The target is an archaeal PIN domain-containing protein.

Target sequence: MTDYYVFDTYALIEIIKGNENYLPYTNSRIVITSFILAELCYLSIRLYGNKKAYEYVDKYSGFVKGINKEIIKDAMNFRYTNIKKKMSIADCIGYILAKKLSIKFLTGDKEFKNLPNVEFVK

Starting nanobody, numbered sequentially along its chain: EVQLVESGGGLVQPGRSLTLSCAASGFTVSEYIMGWYRQAPGKQRELVAAIEGGRLSYADSVKGRFTISRDNAKNSIYLQMNSLRPEDTALYYCAAWDTKDADVYWGQGTQVTVSS

Every structure and binding outcome described here comes from prediction, and none has been measured.

The first variant makes two swaps in the nanobody, L to I at position 56 in CDR2 and K to W at position 100 in CDR3, and predicted affinity falls sharply. In the starting design, the backbone of L56 hydrogen-bonds to target R29, while the binder's K100 only grazes target G66 and I67. The variant cannot be placed reliably on the target, so there are no new contacts to show which swap does the harm. The starting sequence remains the working design.

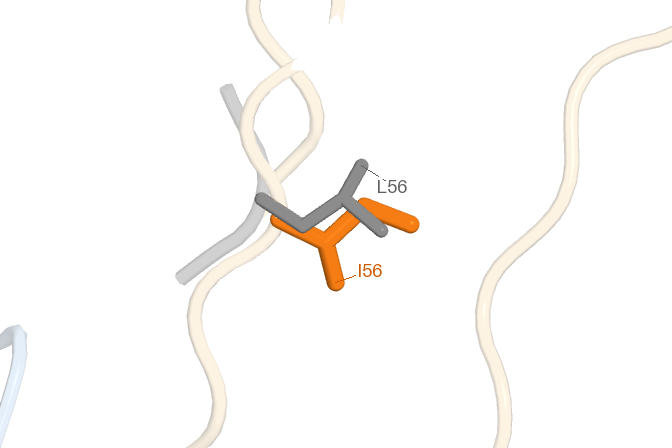
The swap of L to I at position 56, with the old side chain in gray and the new in orange; target residues, blue in close-ups, are too distant to appear here. Only one of the repeated predictions is pictured each time, with dashes for its possible hydrogen bonds; the text goes by what most predictions agree on, which may be fewer bonds.

The second variant combines E to D at position 52, D to N at 98, K to W at 100 and A to S at 102. It comes out far behind in the prediction. Binder E52, in CDR2, had hydrogen-bonded to target Y4, whereas the three CDR3 residues touched the target lightly at most. No dependable complex emerges after the swaps. The shorter acid may fail to reach Y4, although W100, shared with the previous variant, is also a suspect.

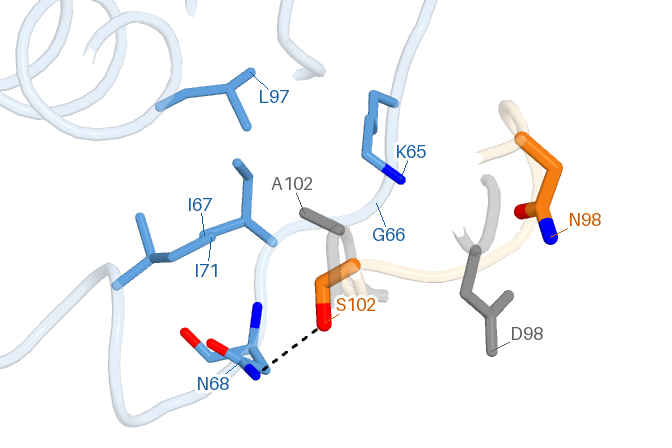
A to S at position 102 and D to N at 98, beside target K65 to N68, I71 and L97.

Swapping Y to N at position 58 and T to L at 99 is predicted to weaken binding greatly. Binder Y58 only brushed target T2, but T99 made a backbone-to-backbone hydrogen bond with target G66. A larger side chain at 99 could obstruct this close approach of the two chains, though the variant's placement is too uncertain to confirm that or to clear N58.

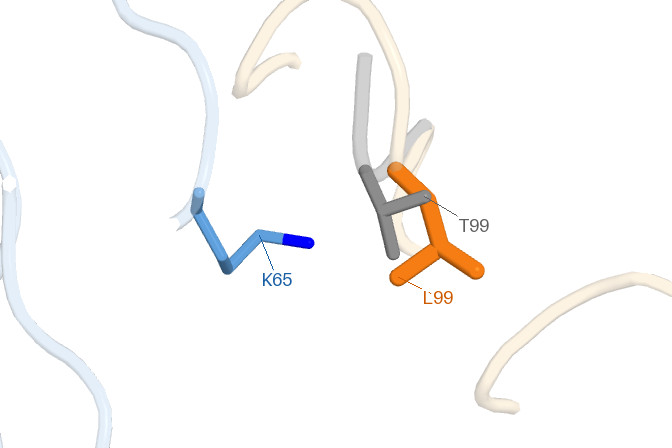
T to L at position 99, next to target K65.

With D to W at position 103 and V to G at 104, predicted affinity decreases steeply. These CDR3 residues had complementary roles, D103 hydrogen-bonding to target N68 and V104 resting against target L101. The variant finds no convincing binding mode, plausibly because it gives up a small polar partner and a hydrophobic contact at once.

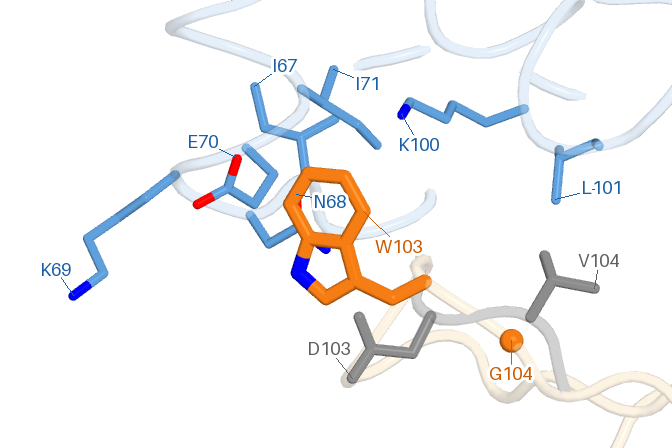
D to W at position 103 and V to G at 104, overlaid on the working design's pose near target N68, I71, K100 and L101.

A single swap, D to T at position 101, raises predicted affinity. Both residues make the same hydrogen bonds to target N68 through their backbone. Elsewhere, binder L56 and S57 lose their bonds to target R29, and V104 loosens from target L101, so the contacts do not explain the gain. A neutral, beta-branched residue may simply suit the loop's conformation better. T101 enters the working design.

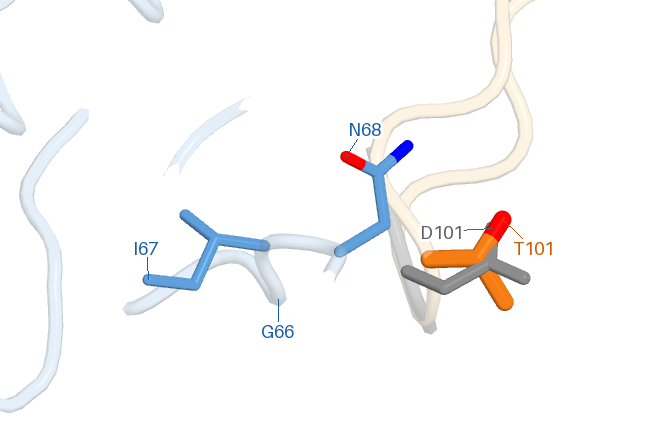
D to T at position 101, alongside target G66, I67 and N68.

The next variant pairs A to S at position 50 with T to V at 101, and is expected to hurt binding badly. Binder A50 lay against target Y4, and T101 held target N68 through its backbone; afterwards, no reliable interface is found. Serine brings a hydroxyl to a nonpolar contact, while valine removes one from the loop with little change in shape. Either could be responsible.

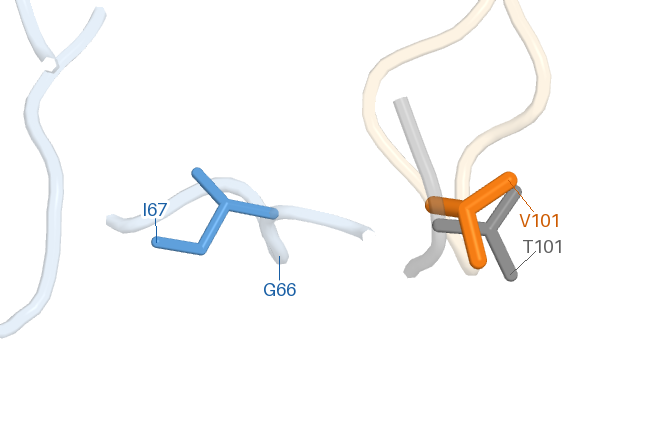
T to V at position 101, with target G66 and I67.

Predicted affinity increases with E to D at position 31 and T to S at 99. Neither acid at 31, in CDR1, contacts the target steadily. Like the threonine before it, S99 sits against target K65 and pairs its backbone with target G66, so the methyl group appears dispensable. In CDR2, L56 and S57 recover their hydrogen bonds to target R29. The benefit cannot be assigned to one swap, and both are carried forward.

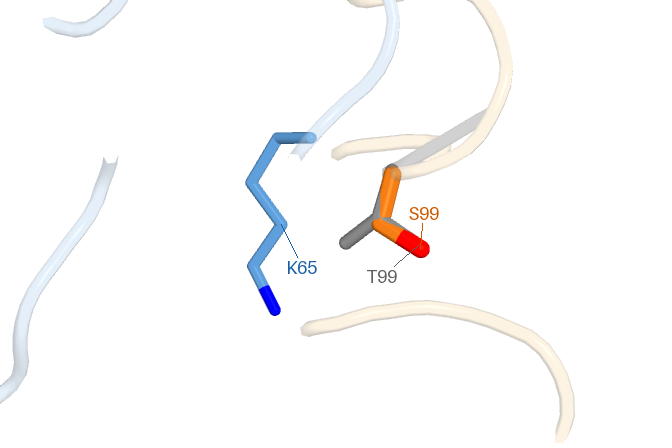
T to S at position 99, next to target K65.

Changing T to A at position 28 leaves predicted affinity about level. This CDR1 position makes no lasting contact with the target in either form. A hydrogen bond from the backbone of binder Y58 to target T2 disappears without evident cost, and the working design keeps T28.

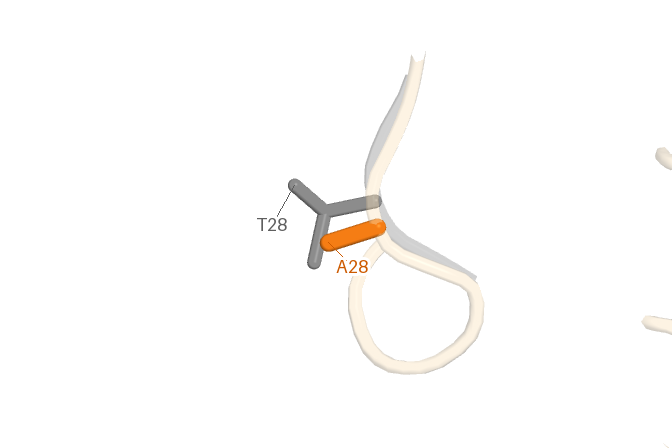
T to A at position 28, with no target residue near enough to be drawn.

The swap of S to L at position 57, in CDR2, comes out far behind in the prediction. Serine fitted against target T2 and Y4 and hydrogen-bonded to R29. Leucine touches all three, and target D3 too, but cannot make that bond. Binder E52 gains a salt bridge to R29, yet L56 loses its bond to the same arginine, A50 comes off Y4, and L47 comes off target I103. The site seems to need a small polar residue, with extra bulk displacing its neighbors.

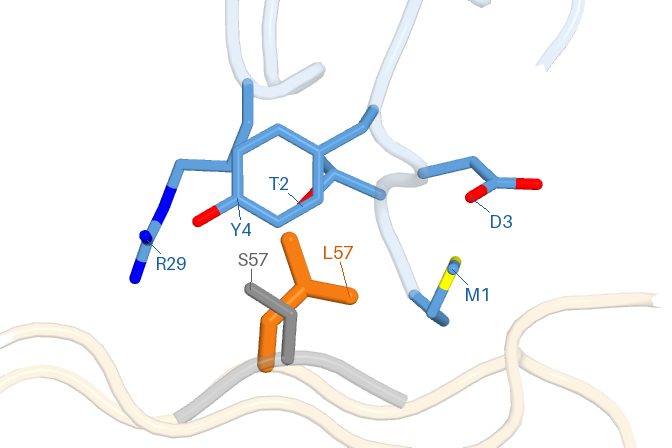
S to L at position 57, among target M1, T2, D3, Y4 and R29.

When E to D at position 52 is combined with Y to F at 58, predicted affinity falls. In the working design, E52 both hydrogen-bonds to target Y4 and forms a salt bridge with target K65. Aspartate, one methylene shorter, makes neither bond and merely skims Y4. Binder A50 and S99 also lose their packing against Y4 and K65, respectively. Since F58 retains the backbone bond to target T2, lost reach at 52 is the likelier cause, though it is not isolated.

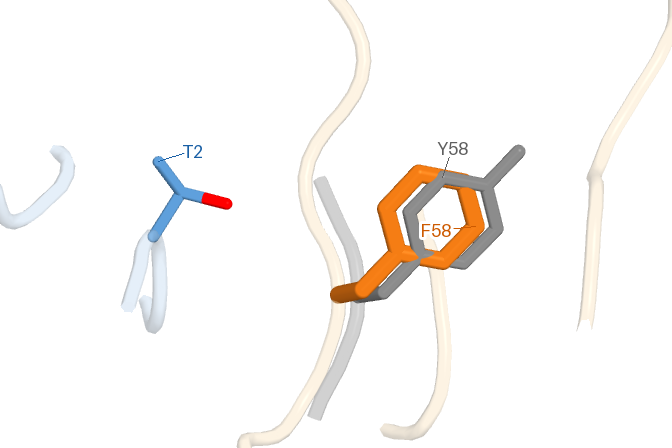
Y to F at position 58, beside target T2.

Another variant introduces E to Y at position 52, K to Y at 100, A to Y at 102 and V to I at 104. It is predicted to weaken binding severely. The acid that engaged target Y4 and K65 is gone, and two aromatic rings enter a stretch of CDR3 that lay lightly along the target around G66 and I67. Lost charge pairing and crowding are both plausible, but there is no trustworthy structure to distinguish them.

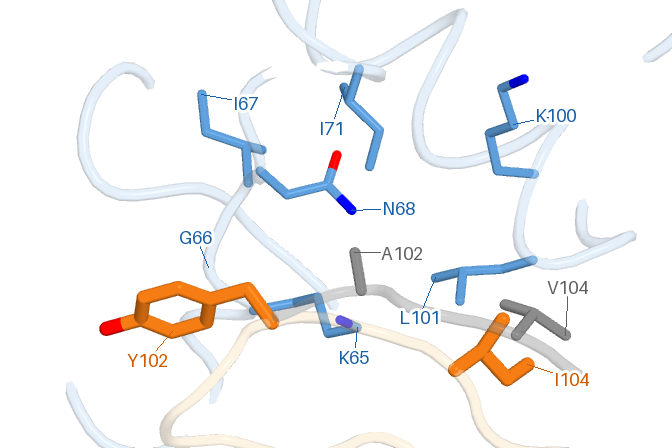
A to Y at position 102 and V to I at 104, near target K65 to N68, I71, K100 and L101.

The combination of Y to M at position 32, D to N at 98, K to D at 100 and A to G at 102 comes out ahead in the prediction. Positions 32 and 98 have no steady target contact before or after, and D100 only grazes target G66. Where A102 brushed several target residues, G102 makes a backbone hydrogen bond to target N68, while T101 gives up one bond to N68 but keeps its backbone pairing. Glycine's flexibility may let the loop settle, and an acid at 100 may suit a lysine-rich surface. All four swaps join the working design, with their separate contributions unknown.

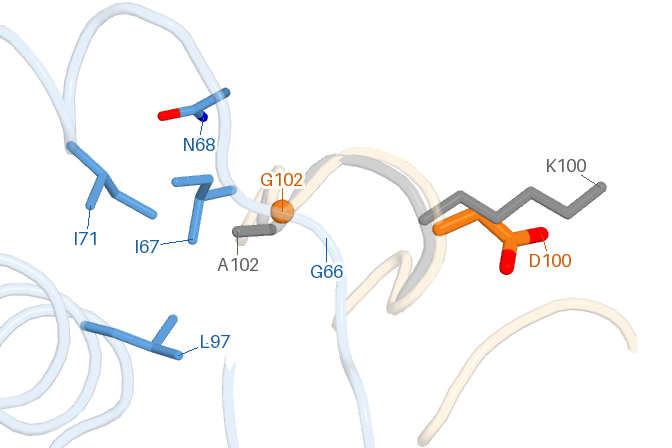
A to G at position 102 and K to D at 100, with target G66, I67, N68, I71 and L97.

On its own, I to T at position 33 is expected to hurt binding. This CDR1 isoleucine lightly touched target Y4, and threonine makes similarly faint contact with Y4 and K65. New hydrogen bonds, from binder Q44 to target N117 and from binder D60 to the backbone of target M1, do not compensate. The contacts offer no clear explanation, although a nonpolar neighbor may suit the tyrosine ring better.

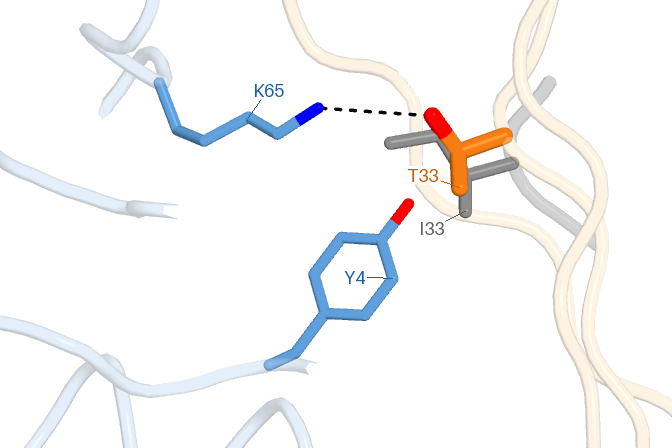
I to T at position 33, near target Y4 and K65.

Predicted affinity decreases with R to G at position 55 and T to K at 101. Binder R55 lay against target R29 despite their like charges, and glycine leaves only a trace of that contact. K101 preserves the backbone pairing with target N68. The cost may come from lost packing in CDR2, or from a long, charged side chain suiting the CDR3 loop less well than threonine.

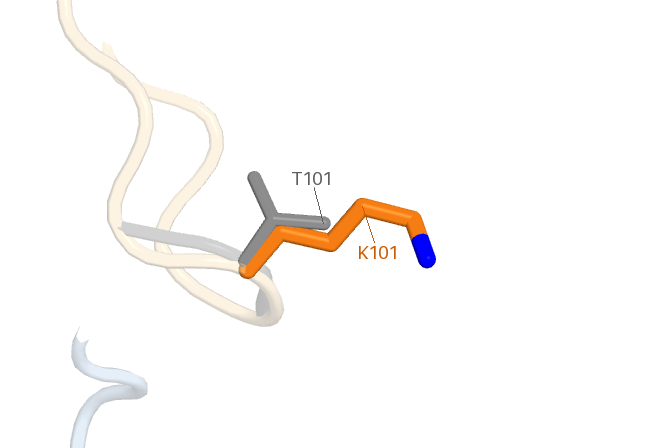
T to K at position 101, with no target residue close enough to be shown.

A variant confined to CDR3 carries D to N at position 100, T to M at 101, G to Q at 102 and V to E at 104, and its predicted affinity falls a long way. Beforehand, the backbones of T101 and G102 bonded to target N68, and V104 leaned on target L101. The altered nanobody has no well-defined position on the target. Glutamine may crowd the space that glycine left open, and glutamate is a poor partner for a leucine.

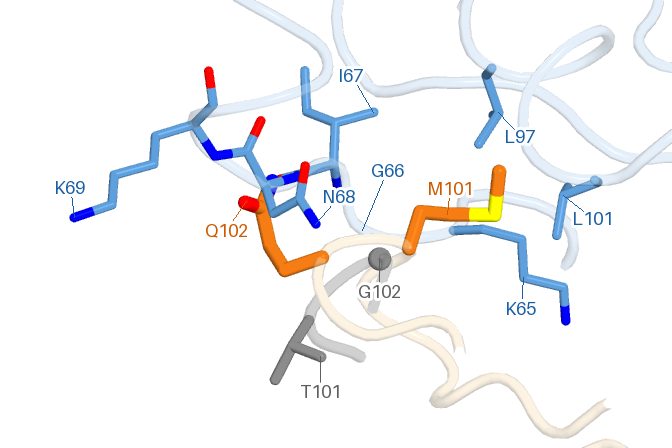
T to M at position 101 and G to Q at 102, overlaid on the working design's pose by target K65 to K69, L97 and L101.

Together, I to T at position 33, E to D at 52, G to Y at 102 and D to E at 103 are predicted to weaken binding greatly. The swaps affect E52, which bridged target Y4 and K65, and G102 and D103, which both bonded to target N68. No credible complex remains to inspect. T33 was already unfavorable alone, and altered acid lengths and a bulky ring at 102 probably add to the damage.

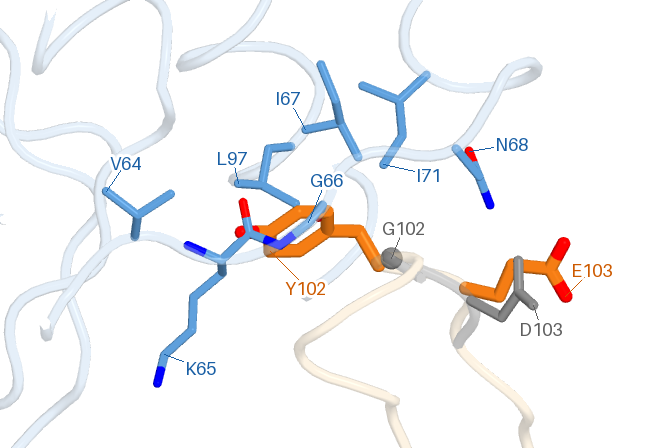
G to Y at position 102 and D to E at 103, overlaid on the working design's pose by target V64 to N68, I71 and L97.

The best design overall is therefore the working design that carries E to D at position 31, Y to M at 32, D to N at 98, T to S at 99, K to D at 100, D to T at 101 and A to G at 102. Its predicted affinity is far above that of the starting nanobody, and its interface is modelled with confidence.

Final sequence: EVQLVESGGGLVQPGRSLTLSCAASGFTVSDMIMGWYRQAPGKQRELVAAIEGGRLSYADSVKGRFTISRDNAKNSIYLQMNSLRPEDTALYYCAAWNSDTGDVYWGQGTQVTVSS

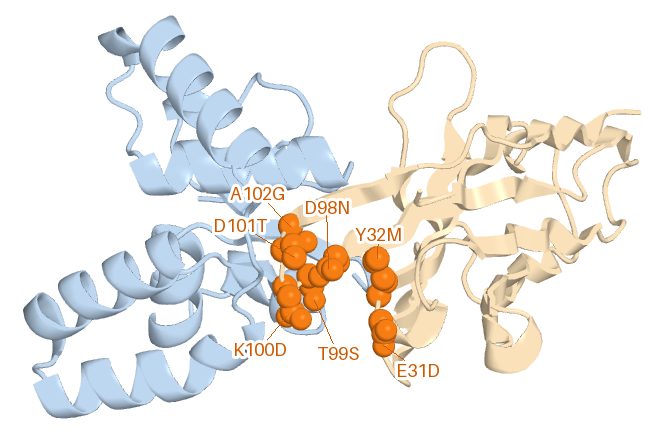
The whole final complex, with the target in pale blue, the binder in pale orange and the side chains that differ from the start as orange spheres.

The predictions favor a binder whose CDR3 backbone runs closely along target G66 to N68. Compact residues suit this stretch: serine at 99, threonine at 101 and glycine at 102, with aspartate at 103 adding a hydrogen bond to N68. Among the retained swaps, only T101 is shown to help by itself. Nonpolar packing comes from binder W97 against target Y4, V31, K65 and L101, from L47 and A50 against target Y4, and from V104 against target L101. The framework also supplies hydrogen bonds, from Y37 to the backbone of target L101 and from R45 to target S102.

In CDR2, the predictions favor a glutamate at 52, long enough to reach both target Y4 and K65, and a small hydrogen-bonding residue at 57, which engages target R29 together with R55 and the backbone of L56. They argue most directly against leucine at 57 and threonine in place of isoleucine at 33. On the weaker evidence of combined swaps, they also disfavor a shorter acid at 52, bulky replacements at 99, 100, 102 or 103, and loss of the hydrophobic side chain at 104.